# Designing a minibinder against a DUF4314 domain-containing protein

The target is a DUF4314 domain-containing protein from a Deltaproteobacteria bacterium.

Target sequence: MTIDTTKRGLRCRAKKTLRAHEATIEADTQGTVVHEVDNLDRRMILVKWDNDASLYVFPEEIEIVGDE

Starting binder: SLEAELARLRALARRVMSDFGKKYPQFAKEAKELISLAGYIEEENAIEVGNDLSFLDRAVMTPGKPEFTPKDLEKALKNLIRILSEAKAANQ

Modelled complex:
Amino acid sequence: MTIDTTKRGLRCRAKKTLRAHEATIEADTQGTVVHEVDNLDRRMILVKWDNDASLYVFPEEIEIVGDE
Amino acid sequence: SLEAELARLRALARRVMSDFGKKYPQFAKEAKELISLAGYIEEENAIEVGNDLSFLDRAVMTPGKPEFTPKDLEKALKNLIRILSEAKAANQ
């Protein structure tokens, strides 16, 4: 499995509330991209959210801040 | 930590049985097998296991989860079983 750091450091925003076992990230929370991986034929993005949670998300669940 | 990942594996596998096991009995069987293998999470496989558990987490949690097919969910279960079965074999 290969970790892709090309977008590390980009700012992003959750487009919707993101739920997981250990964390819930409310819609519009901002975070910083840590890395990306391709796993099980899907792209996943690890984000360190500004509320200090880290959560893997899918690309359609976030937007890069400044792409308006 | 490995203990946190083991707890996460067990919680997610139980969630699969609860939410998908009636409609997909094979997923319940695979989730039980995965629980039996949880002790073979180790440093060497922790990153790949963690990524597959994160995939599974996002696939099973509600509401607002991304669109998934049952095939996607079973891929995660089978890949986790494969990884941990290989670790079990290597420790024998």

All structures and binding effects here are model predictions, and experiments might show something different.

## Helix 3 and its neighbors on helix 4

Round 1 changes the binder's arginine 58 to methionine and alanine 76 to leucine. Arg58, on helix 3, hydrogen-bonds to the backbone of target Arg19 and Tyr56, rests against target Phe58 and forms a salt bridge with target Glu61. Ala76, on helix 4, grazes target Leu40. With both replacements in place, predicted binding falls sharply, and the starting design remains the current lead. No reliable bound arrangement emerges. Methionine cannot reproduce arginine's polar contacts, a plausible cause, although the two replacements cannot be judged separately.

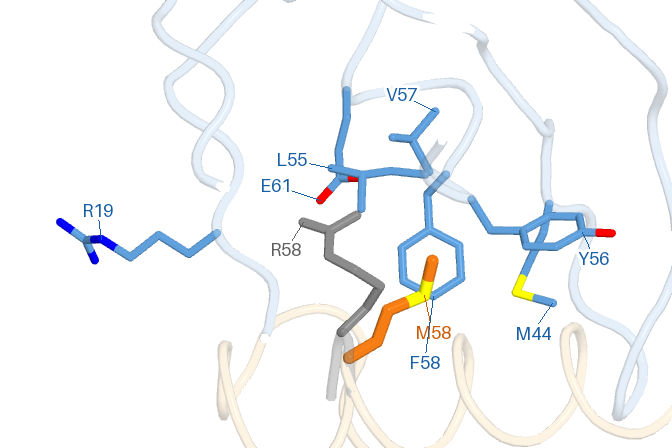
Arginine 58 to methionine near target Arg19, Tyr56, Phe58 and Glu61, with the old side chain gray, the new one orange and target residues blue. Here and below, any dashes link polar atoms that lie close in one sampled model; the description keeps to bonds found in a majority of the models.

Round 2 changes lysine 75 to tryptophan on helix 4, where the lysine forms a salt bridge with target Asp41. Judged against the current lead, the variant's modelled hold is looser. Its placement is uncertain, but a bulky, neutral ring is probably a poor partner for the acidic aspartate.

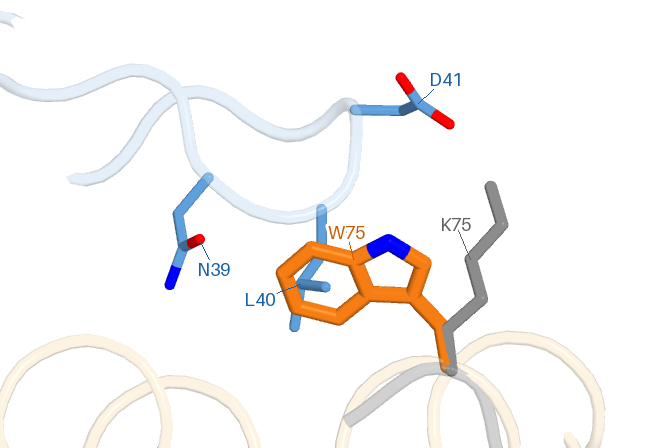
Lysine 75 to tryptophan, laid onto the earlier pose beside target Asn39, Leu40 and Asp41.

Round 3 changes phenylalanine 55 to valine. This helix 3 ring nestles among target Leu40, Arg42, Met44 and Phe58. Predicted affinity goes down. The variant has no dependable docked structure, though valine seems too short to fill the space, despite being hydrophobic.

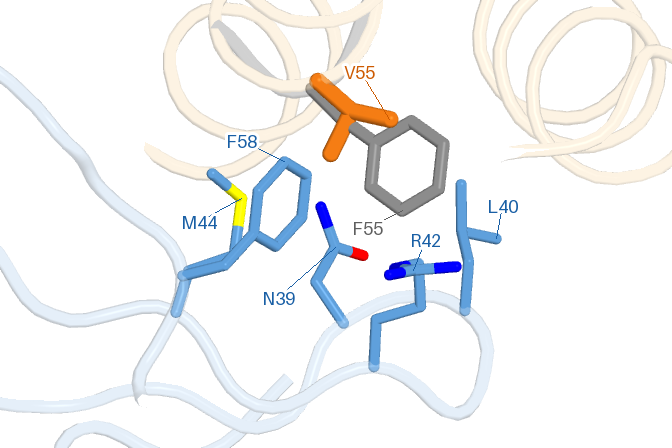
Phenylalanine 55 to valine among target Leu40, Arg42, Met44 and Phe58.

Round 4 changes serine 54 to methionine and arginine 58 to methionine, both on helix 3. Ser54 lies against target Tyr56, whose backbone is among Arg58's partners. With this pair in place, computed binding drops steeply. The complex cannot be modelled with confidence. Sharing a replacement with round 1 casts suspicion on the loss of arginine, and leaves the effect of Met54 unknown.

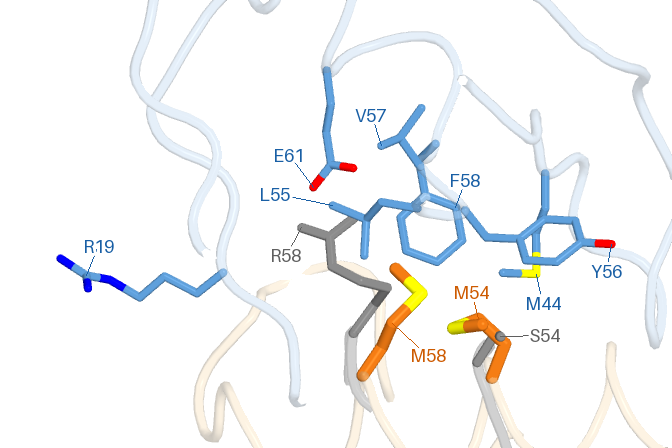
Serine 54 to methionine and arginine 58 to methionine near target Arg19, Tyr56 and Glu61.

Round 5 changes phenylalanine 68 to arginine in the loop between helices 3 and 4, where the ring touches target Phe58. Against the current lead, the predicted hold is neither firmer nor looser, and the replacement is set aside. Arg68 sits near the like charge of target Arg42, and binder Asn51 and Glu67 lose hydrogen bonds to target Tyr56 and Arg42, respectively. New contacts, binder Arg8 with target His21 and binder Lys75 with target Leu40, may compensate.

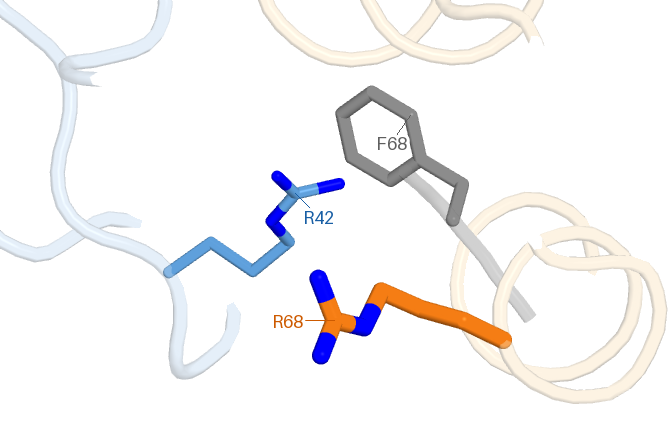
Phenylalanine 68 to arginine beside target Arg42, with the old binder laid onto the new pose.

Round 6 changes only arginine 58 to phenylalanine, replacing the side chain that reaches the target's backbone, Phe58 and Glu61. Expected affinity is far down. No trustworthy pose results, but this time the loss belongs to position 58 alone. A ring offers packing without charge or hydrogen-bond donors, which suggests that this site depends on arginine's polar tip.

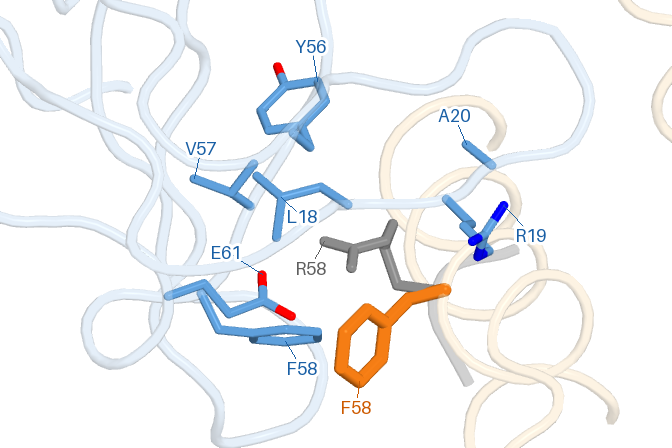
Arginine 58 to phenylalanine, laid onto the earlier pose near target Arg19, Tyr56, Phe58 and Glu61.

## Around target Leu40 and the binder's loop

Round 7 changes asparagine 79 to phenylalanine on helix 4, where the asparagine leans on target Leu40. With phenylalanine in place, predicted binding falls. The ring still meets Leu40, so the contacts do not explain the decline.

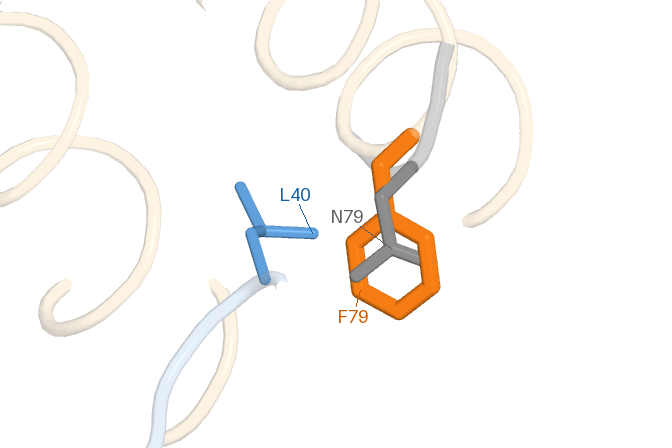
Asparagine 79 to phenylalanine beside target Leu40.

Round 8 changes asparagine 79 to methionine at the same contact with target Leu40. Compared with the current lead, the modelled grip is about equal. Methionine also rests on the leucine. Its flexible chain may be easier to accommodate than a rigid ring, but the added hydrophobic surface brings no evident benefit.

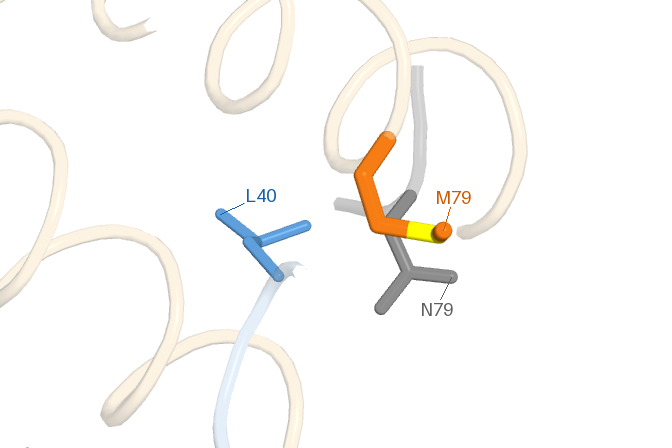
Asparagine 79 to methionine beside target Leu40.

Round 9 changes asparagine 79 to glycine, removing the side chain that meets target Leu40. Computed affinity is flat. Gly79 makes no lasting target contact, while binder Ala11 gains one with target His21. The side chain at 79 appears to contribute little, and the current lead keeps its asparagine.

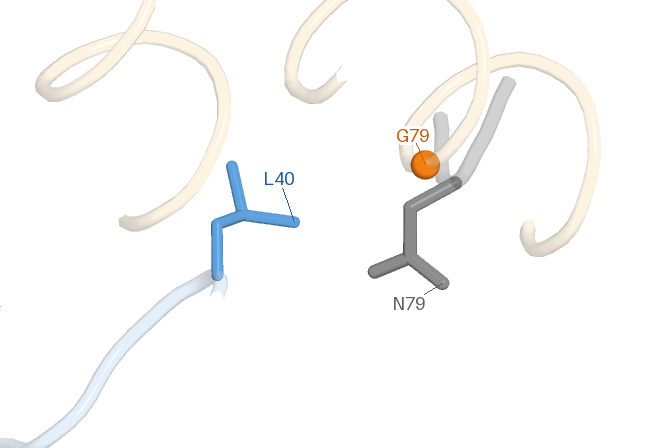
Asparagine 79 to glycine beside target Leu40.

Round 10 changes lysine 65 to arginine in the binder's loop, where the lysine only brushes target Lys16. With arginine in place, predicted binding stays level. Arg65 finds no steady partner, so this exchange of positive side chains is probably too peripheral to matter. It is not retained.

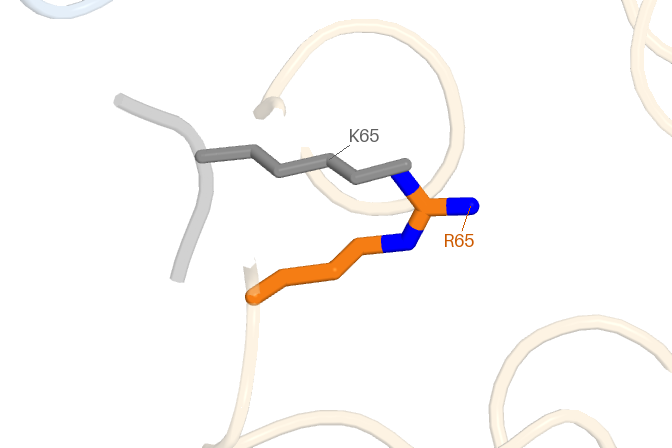
Lysine 65 to arginine, with the old binder laid onto the new pose and no target residue near enough to draw.

Round 11 changes aspartate 52 to histidine and alanine 76 to histidine. Asp52, on helix 3, hydrogen-bonds to target Asn39, and Ala76 lightly touches target Leu40. Judged against the current lead, the variant's expected hold is looser. Both histidines settle against Leu40, while binder Phe55 loses contact with it. The hydrogen bond from binder Asn51 to target Tyr56 and the salt bridge from binder Lys75 to target Asp41 also disappear. The rings may crowd this target loop, though neither can be blamed individually.

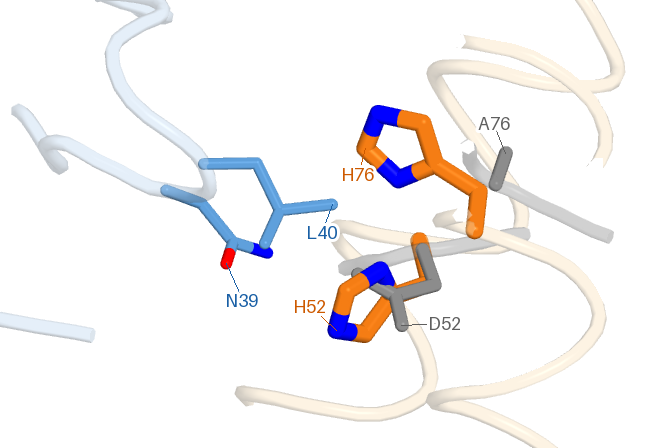
Aspartate 52 to histidine and alanine 76 to histidine near target Asn39 and Leu40.

Round 12 changes phenylalanine 68 to aspartate, again removing the loop's ring from target Phe58. Predicted affinity is essentially unchanged, and Phe68 stays. Asp68 has no persistent target contact. Binder Glu67 loses its backbone hydrogen bond to target Arg42, while binder Thr62 gains a bond to the backbone of target Arg19. Since either charge is tolerated at 68, the aromatic contact looks dispensable.

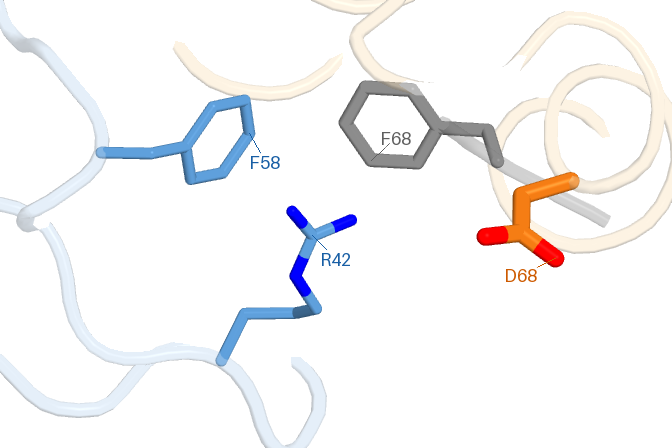
Phenylalanine 68 to aspartate near target Arg42 and Phe58.

Round 13 changes alanine 76 to glutamate, lengthening a side chain that just reaches target Leu40. With glutamate in place, modelled binding weakens. Glu76 presses on Leu40, binder Phe55 shifts from that leucine to target Asn39, and binder Asn51 loses its backbone hydrogen bond to Asn39. Binder Arg58 adds packing against target Met44 and Tyr56. As in round 11, a larger residue at 76 may disturb the fit of the target loop.

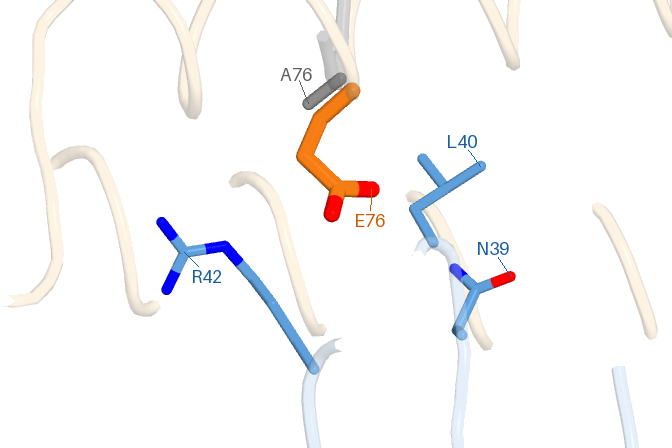
Alanine 76 to glutamate near target Asn39, Leu40 and Arg42.

## The surfaces facing target His21, Arg42 and Tyr56

Round 14 changes arginine 58 to leucine and methionine 61 to tyrosine on helix 3. Arg58 engages the target's backbone and Glu61, while Met61 covers target Ala20. Against the current lead, still the starting design, the predicted hold is much looser. No convincing complex is obtained. Losing arginine's polar contacts is again a likely cause, with the tyrosine's share unresolved.

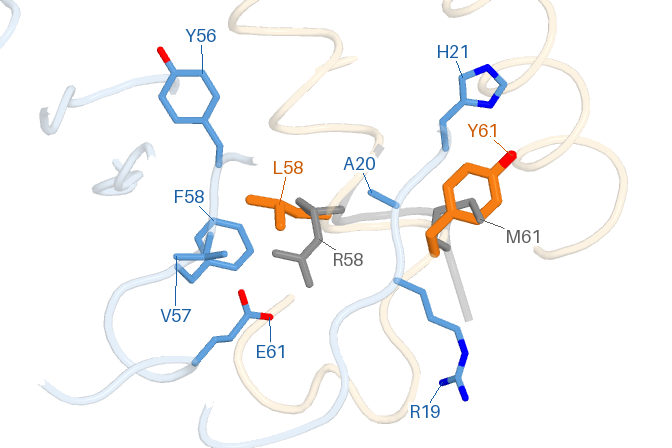
Arginine 58 to leucine and methionine 61 to tyrosine near target Arg19, Ala20, His21 and Glu61.

Round 15 changes glycine 50 to alanine and alanine 76 to serine. Gly50, on helix 3, has no stable target contact, and Ala76 skims target Leu40. Computed affinity is up by a wide margin, and this variant becomes the current lead.

Ser76 hydrogen-bonds to target Arg42, which also gains a salt bridge with binder Asp52. Ala50 just touches target Tyr56, and binder Ile47 now meets target Met1. Binder Asn51 trades its backbone hydrogen bond with target Asn39 for a side-chain bond and loses its bond to Tyr56, while binder Phe55 leaves Leu40. Alanine favors a helix more than glycine does and may steady helix 3, while serine supplies a polar group with little bulk. Either or both could account for the gain.

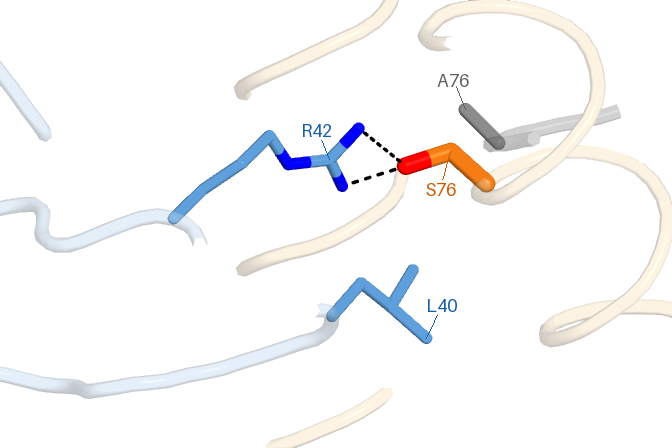
Alanine 76 to serine near target Leu40 and Arg42.

Round 16 changes aspartate 57 to asparagine on helix 3. Asp57 lies against target Ala20 and His21 and hydrogen-bonds to the His21 backbone. With asparagine in place, predicted binding rises, and the replacement joins Ala50 and Ser76 in the current lead.

Asn57 keeps those contacts and adds hydrogen bonds to target His21 and Glu22. Binder helix 1 also engages His21: Arg15 bonds to its backbone, Val16 packs against it and Asp19 hydrogen-bonds to it. Binder Arg8, however, loses its packing and salt bridge with Glu22. The amide probably helps by removing a negative charge near that glutamate and offering a hydrogen-bond donor in nearly the same shape.

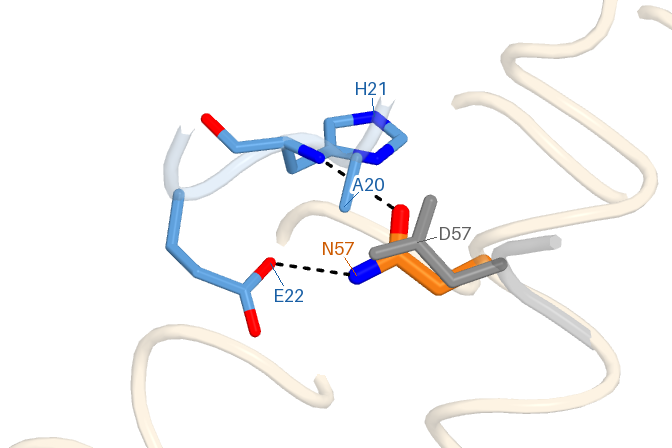
Aspartate 57 to asparagine near target Ala20, His21 and Glu22.

Round 17 changes alanine 50 to serine, at the binder's glancing contact with target Tyr56. Judged against the current lead, the modelled hold is far looser, so alanine stays. Ser50 touches Tyr56 just as lightly, but binder Arg15, Val16 and Asp19 lose their new interactions with target His21, while binder Arg8 regains its salt bridge with target Glu22. The local contact does not explain so large a loss. Serine, like glycine, favors helices less than alanine does, so position 50 may act through the binder's own structure.

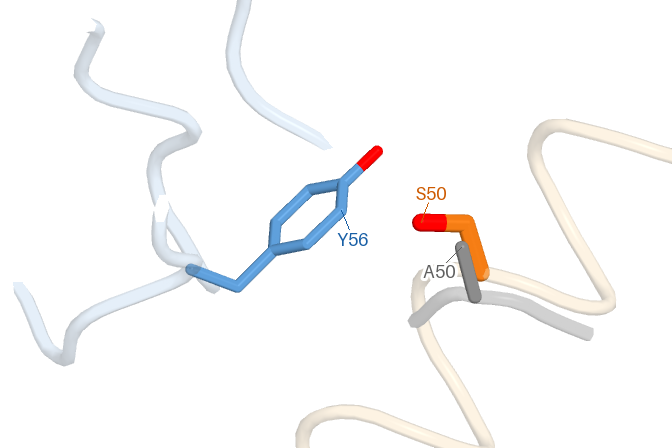
Alanine 50 to serine beside target Tyr56.

## The interface as a whole

The best design comes from round 16 and is predicted to bind far better than the start. It carries glycine 50 to alanine, aspartate 57 to asparagine and alanine 76 to serine.

Final binder: SLEAELARLRALARRVMSDFGKKYPQFAKEAKELISLAGYIEEENAIEVANDLSFLNRAVMTPGKPEFTPKDLEKSLKNLIRILSEAKAANQ

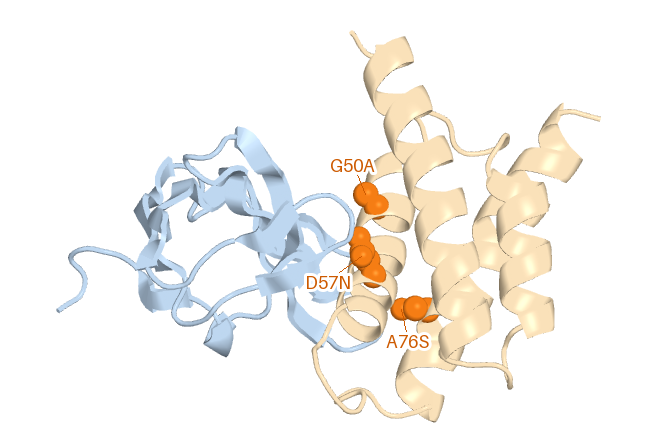
The final complex, with the target pale blue, the binder pale orange and side chains that differ from the start as orange spheres.

The predictions favor an interface carried by binder helix 3. They prefer arginine at 58 to reach the target's Arg19 backbone and Glu61, a large hydrophobic ring at 55 against target Arg42, Met44 and Phe58, and a neutral amide at 57 beside target His21 and Glu22, with helix 1 supporting the His21 contact. They also favor alanine at 50 together with a small, polar serine at 76, which joins binder Asp52 in engaging target Arg42.

The same predictions argue against hydrophobic replacements at binder position 58, valine at 55, serine at 50, larger residues such as glutamate at 76, and bulky rings at 75 or 79. Positions 65 and 68 tolerate the replacements tried, as does 79 with methionine or glycine, but none of these brings a predicted gain.